The starting design is a 66-residue helical minibinder set against a MarR family EPS-associated transcriptional regulator from Betaproteobacteria.

Target: MTPEEQASFRLLRAVQQHPEYSQRELAQAVGLSLGRTNYVLRALIEKGWVKIDRFMQSTEKVNKTAYILTPTGLHHRLMLTRNYINRKKQEYAALESELAVLLAEEGEGARSKPVTGFGGPTQQ

Starting binder: SAVAEAKALLRRALRELRALGRPDEPVFRSVEEMGEQALRQVPPDAVYVRGVAEQIFTIVERNGPR

This is the structural model for those sequences.
Amino acid sequence: MTPEEQASFRLLRAVQQHPEYSQRELAQAVGLSLGRTNYVLRALIEKGWVKIDRFMQSTEKVNKTAYILTPTGLHHRLMLTRNYINRKKQEYAALESELAVLLAEEGEGARSKPVTGFGGPTQQ
Amino acid sequence: SAVAEAKALLRRALRELRALGRPDEPVFRSVEEMGEQALRQVPPDAVYVRGVAEQIFTIVERNGPR
């Protein structure tokens, strides 16, 4: 996943989870600068993946914008989620294999002959 | 089936959205339309339908009284 795809994925998720967030709040939630967030969000809107809409906040009686995923945007977010999950599964399997190798090496080291100096340490 | 379960979830999300009593708010109208179109989707896509329901539930939770 490219850095741009990662930023898009994070922003699409944040929009779905927090449709009421301002651009500044979205930037904070995804760990991007405000300028970077504006750039990526505008690109998503131009692609037709994100739509700007309005709702009234009951406590303030003020119209506020909301960012929502379009059908195309939701489809893409779900595809990116599956790709991310598959990548994480591969990373987990690789880590699990590396740990198995290291644990086997540790066991082989424990069976090696000790260098004598006192009564023998425990061998396995 | 997975499709039947996903559509039931979406219908529940739509009921909760409509229960807010604010059908003219642009954001609610937009996601209601998306939900209705997802119910009519051919061929049906259970994963997509669940995703639409999730977005509606989140909007209800964030913008409704309860």

Every structure here is modelled, and every effect on binding comes from computation rather than experiment.

The binder presents its second and third helices. On the second, V27 lies against target D53, R54, F55 and A66 and forms a backbone hydrogen bond with R54. Binder S30 hydrogen-bonds to target K51 and D53, and binder M34 rests on target T70, P71 and L74. The third helix runs from target L74, H75 and L78, past Q16 and Q17, to P19, E20 and F55. Edited positions below always belong to the binder.

Round 1 combines R18->E, V47->E and G51->A. R18 has no steady target contact, V47 touches target L78, and the G51 backbone hydrogen-bonds to target Q16. Predicted outcome: a gain of affinity, making this the running best. E47 keeps the L78 contact and adds a salt bridge to target R82. A51 trades the Q16 bond for packing on target L74 and L78, while E18 makes no steady contact. Charge pairing and a well-placed methyl group are both plausible contributors, but their shares cannot be separated.

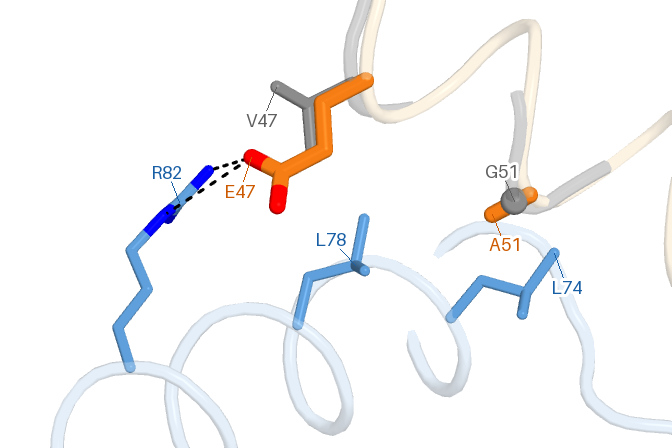
G51->A and V47->E beside target L74, L78 and R82, with old side chains gray, new ones orange and target residues blue. Only one of the repeated predictions is pictured each time, with dashes for its possible hydrogen bonds; the text follows the consensus of the predictions, so the two can differ.

Round 2 makes P23->E at a loop position with no steady target contact. With this edit, binding is predicted to improve, and it is carried forward. E23 also stays clear of the target. Elsewhere, binder T58 and R66 pick up target Q17 and S58 respectively, and binder R62 loses its hydrogen bond to Q17. Replacing a rigid proline may let the loop settle differently, but no direct contact explains the gain.

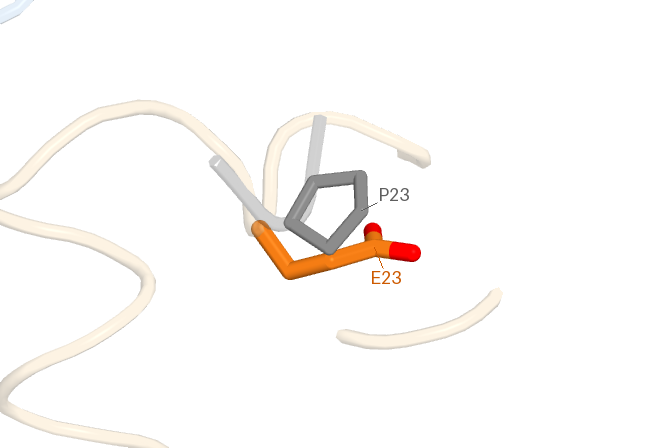
P23->E, with no target residue near enough to draw.

Round 3 tries N63->W, where asparagine lies against target F55. The edit lowers the computed affinity and is dropped. Tryptophan reaches target P19, E20, F55 and A66, but binder V52, T58 and R66 each lose a contact. The large ring may gain its local packing at the expense of the wider fit.

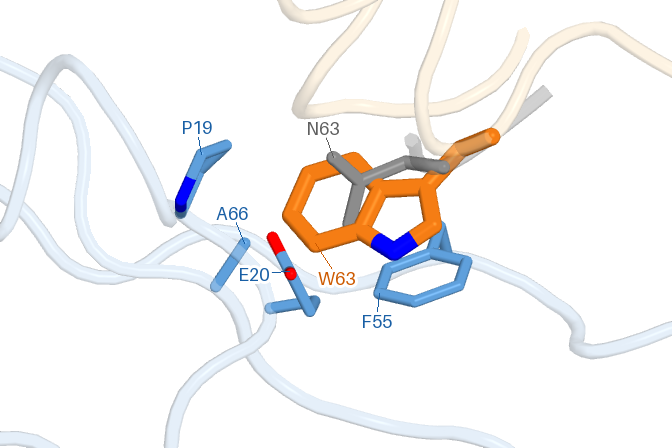
N63->W among target P19, E20, F55 and A66.

Round 4 combines E25->M, A51->D and R62->K. E25 hydrogen-bonds to the backbone of target M56, A51 sits on target L74 and L78, and R62 touches target E20. Predicted outcome: a large loss of affinity, so the running best stands. No reliable bound arrangement emerges. Aspartate against two leucines is a likely liability, as is losing the E25 hydrogen bond, though neither is tested alone.

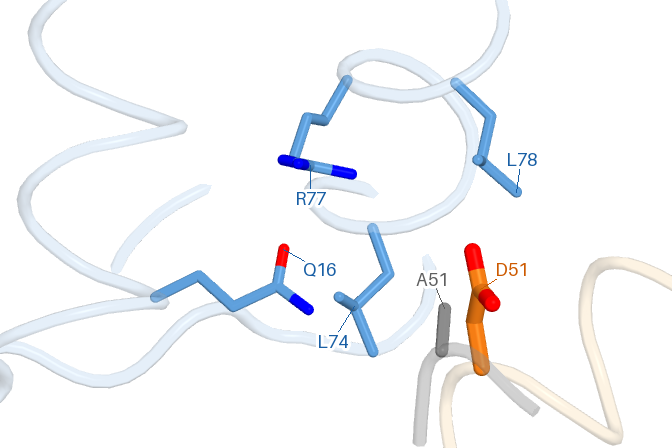
A51->D near target Q16, L74, R77 and L78.

Round 5 makes Y48->I, replacing a ring that contacts target P71, L74, H75 and L78. With isoleucine here, binding is expected to weaken sharply, and the edit is discarded. The binder's placement becomes uncertain. Hydrophobicity alone seems insufficient: a shorter, branched side chain probably cannot cover the surface that tyrosine spans.

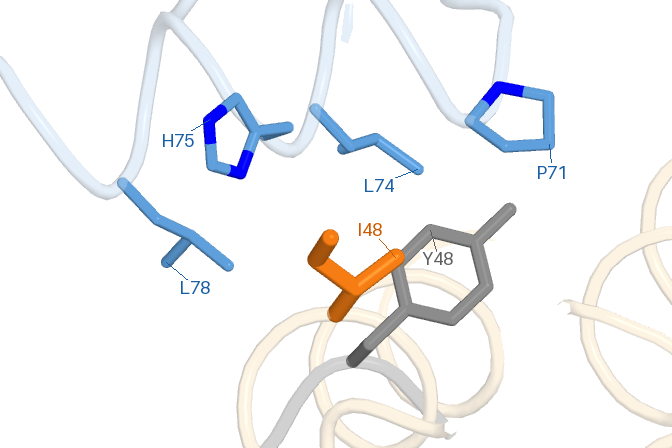
Y48->I beside target P71, L74, H75 and L78.

Round 6 brings together D45->E, V52->T and E54->K. D45 grazes target H75, V52 rests on target L74, and E54 grazes target Q16. These edits greatly reduce predicted affinity and are not kept. E45 gains a hydrogen bond to H75, but T52 only brushes L74, binder A51 loses that leucine, and K54 has no steady partner. Poorer nonpolar packing around L74 may outweigh the new bond, although no one edit can be blamed.

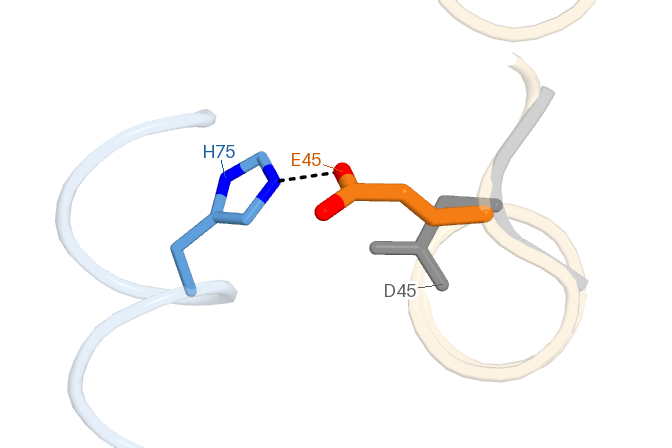
D45->E next to target H75.

Round 7 combines A51->F, V52->F and N63->D. A51 contacts target L74 and L78, V52 contacts L74, and N63 contacts target F55. Predicted outcome: a steep fall in affinity, leaving the running best unchanged. The complex cannot be modelled with confidence. Two adjacent rings may crowd the leucines, and aspartate may be a poor neighbour for F55.

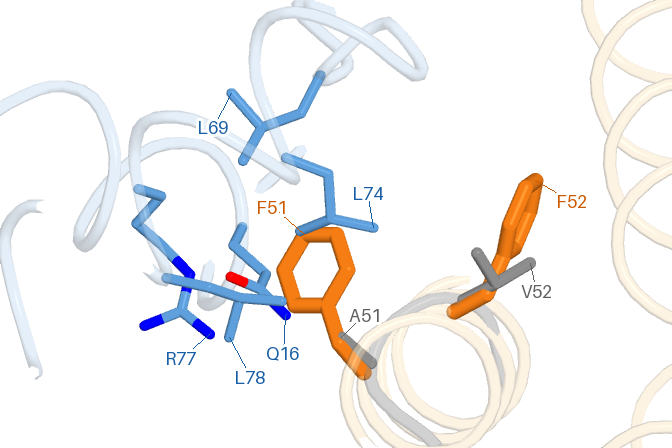
A51->F and V52->F, laid onto the earlier design's pose, near target Q16, L69, L74, R77 and L78.

Round 8 tries M34->I, A51->G and N63->D. M34 lies on target T70 and P71, A51 on target L74 and L78, and N63 on target F55. If all three are introduced, modelled binding becomes much weaker, so they are set aside. Again there is no dependable placement. Shortening two nonpolar side chains while adding a charge could loosen three parts of the interface at once.

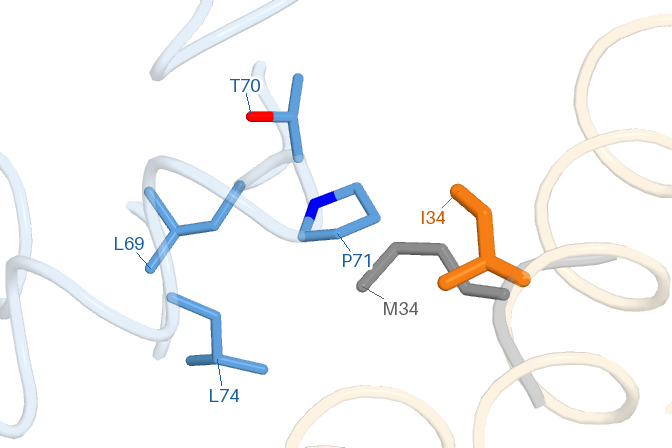
M34->I, laid onto the earlier design's pose, near target L69, T70, P71 and L74.

Round 9 makes N63->L, at the asparagine touching target F55. The edit raises predicted affinity and joins the running best. Leucine contacts both F55 and target E20, and binder R62 regains its hydrogen bond to the backbone of target Q17. Taken with the tryptophan result, this suggests that the site suits a nonpolar side chain of moderate size.

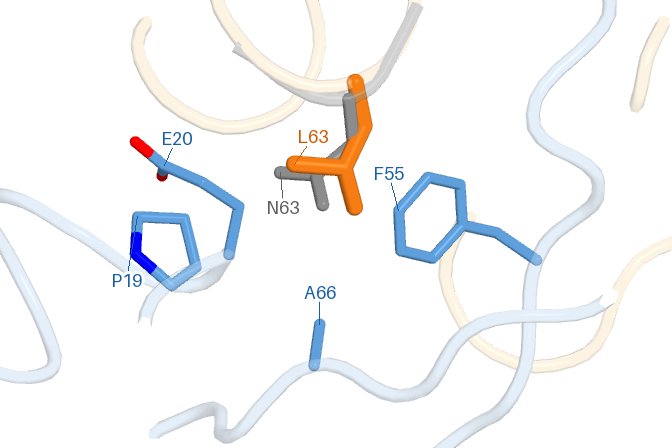
N63->L among target P19, E20, F55 and A66.

Round 10 tests R62->Y. Arginine hydrogen-bonds to the backbone of target Q17, and both packs and forms a salt bridge with target E20. Predicted outcome: essentially no change in affinity, so arginine stays. Tyrosine lies against target P19 and E20, and binder Y48 and L63 each add a contact. The extra packing may offset the lost polar interactions.

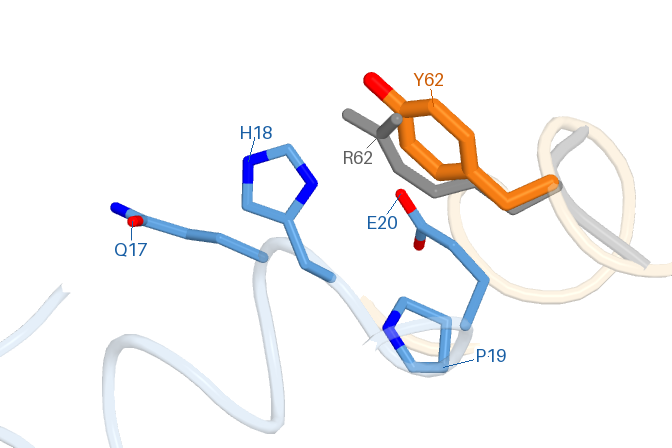
R62->Y beside target Q17, H18, P19 and E20.

Round 11 combines R22->W, M34->N and L63->D. R22 hydrogen-bonds to the backbone of target M56, M34 contacts target T70 and P71, and L63 contacts target E20 and F55. With these edits, binding is predicted to deteriorate greatly, and none is retained. No convincing complex is found. Two nonpolar contacts turn polar, and D63 could repel E20. Every variant carrying D63 has fared badly, but always alongside other edits.

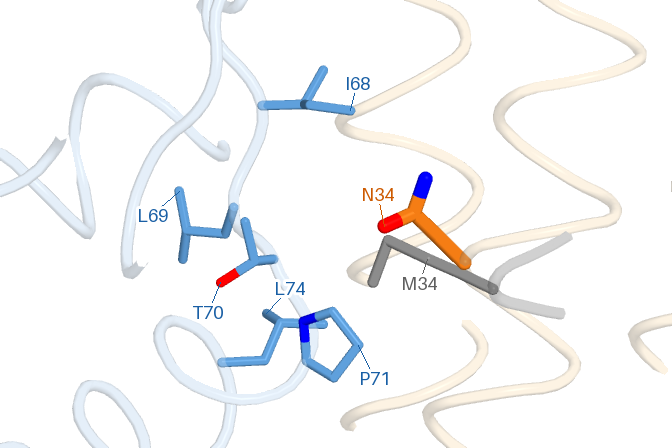
M34->N, laid onto the earlier design's pose, near target I68, L69, T70, P71 and L74.

Round 12 makes R62->N, again replacing the arginine that engages target Q17 and E20. The edit leaves computed affinity about the same and is not adopted. Asparagine keeps the bond to the Q17 backbone and hydrogen-bonds to E20. As with tyrosine, the salt bridge appears dispensable when other contacts take its place.

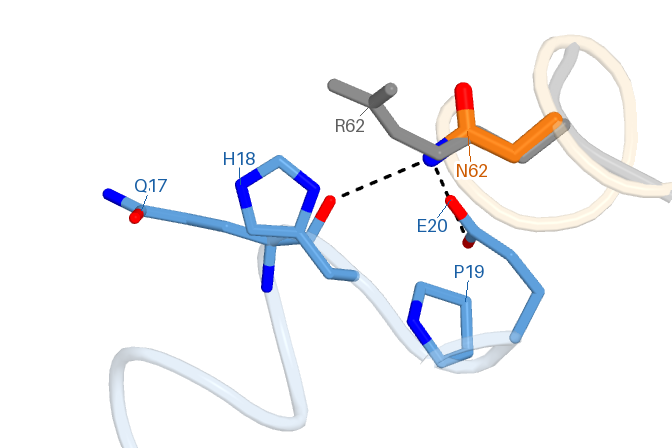
R62->N beside target Q17, H18, P19 and E20.

Round 13 tries Q55->Y, where glutamine hydrogen-bonds to the backbone of target L69. Predicted outcome: little change in affinity, and glutamine remains. Tyrosine preserves that bond and adds packing on target Q16, I68 and L69, while binder R62 loses its bond to target Q17. There seems to be room for a ring, but the added contacts bring no net benefit.

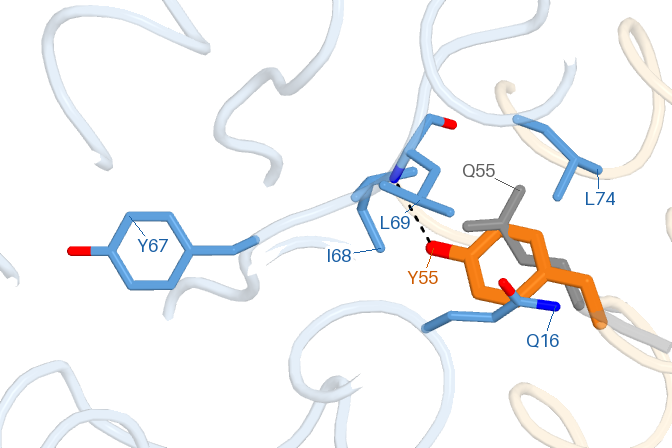
Q55->Y among target Q16, Y67, I68, L69 and L74.

Round 14 makes E54->F at a position that only skims target Q16. With phenylalanine here, binding is expected to stay much the same, and the running best is unchanged. The ring finds no steady partner, suggesting that this position lies too far toward the edge to offer useful packing.

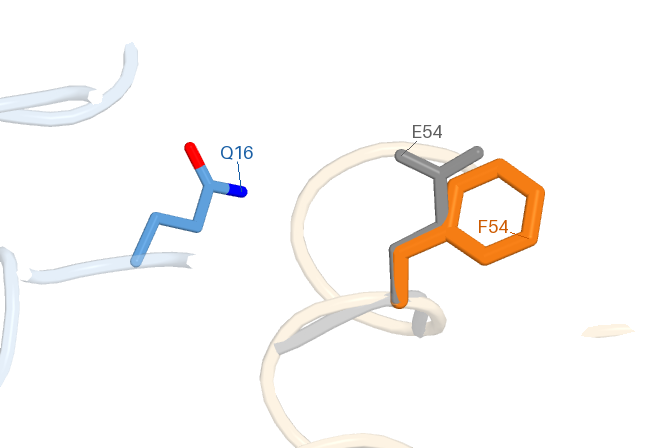
E54->F near target Q16.

Round 15 combines E47->V, A51->G and L63->N, restoring three starting residues. E47 contacts target L78 and pairs with target R82, A51 contacts target L74 and L78, and L63 contacts target E20 and F55. The reversal sharply decreases predicted affinity and is rejected. V47 keeps L78 but cannot form the salt bridge, G51 returns to its backbone bond with target Q16, and N63 touches only F55. This supports the value of the three replaced residues as a group.

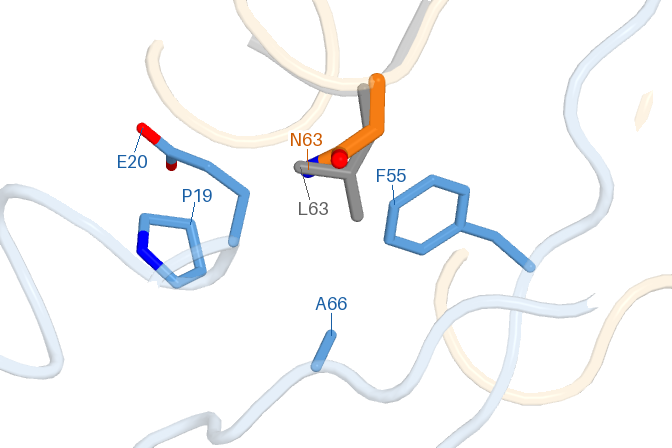
L63->N among target P19, E20, F55 and A66.

Round 16 tries E54->D, shortening the side chain that skims target Q16. Predicted outcome: about the same affinity, so glutamate stays. Aspartate likewise only brushes Q16, consistent with a peripheral position.

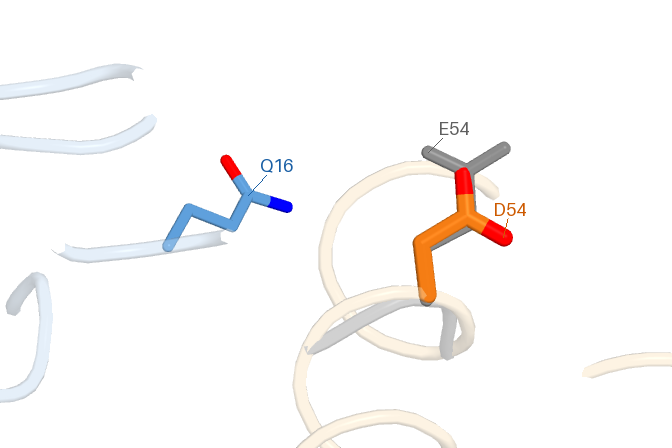
E54->D near target Q16.

The best design overall is the one from round 9, carrying R18->E, P23->E, V47->E, G51->A and N63->L. Its interface is modelled with confidence, and its predicted binding is far better than that of the starting design.

Final binder: SAVAEAKALLRRALRELEALGREDEPVFRSVEEMGEQALRQVPPDAEYVRAVAEQIFTIVERLGPR

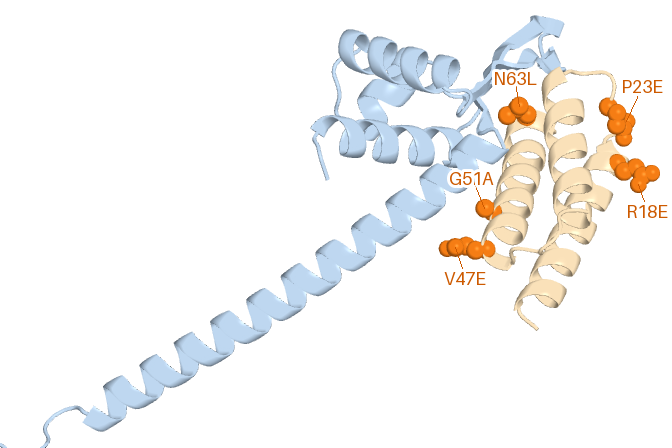
The final complex, with the target pale blue, the binder pale orange and side chains that differ from the start as orange spheres.

For this target, the predictions favor close nonpolar packing at both ends of the binder's third helix. At one end, they favor tyrosine at 48 over target P71, L74 and H75, with alanine at 51 against target L74 and L78 and glutamate at 47 reaching target R82, though those two are never tested singly. At the other, they favor leucine at 63 against target F55 and E20. The best design also keeps binder M34 on target T70 and P71, binder V27 and S30 along the target strand around D53, and hydrogen bonds from binder R22 and E25 to the backbone of target M56.

Binder positions 54, 55 and 62 tolerate the single edits tried, and glutamate is preferred to proline at 23 for reasons that remain unclear. The predictions argue against isoleucine at 48 and tryptophan at 63. Less certainly, because the evidence comes from combined edits, they discourage aspartate at 51 or 63, bulky rings at 51 and 52, threonine at 52, and shorter replacements for M34.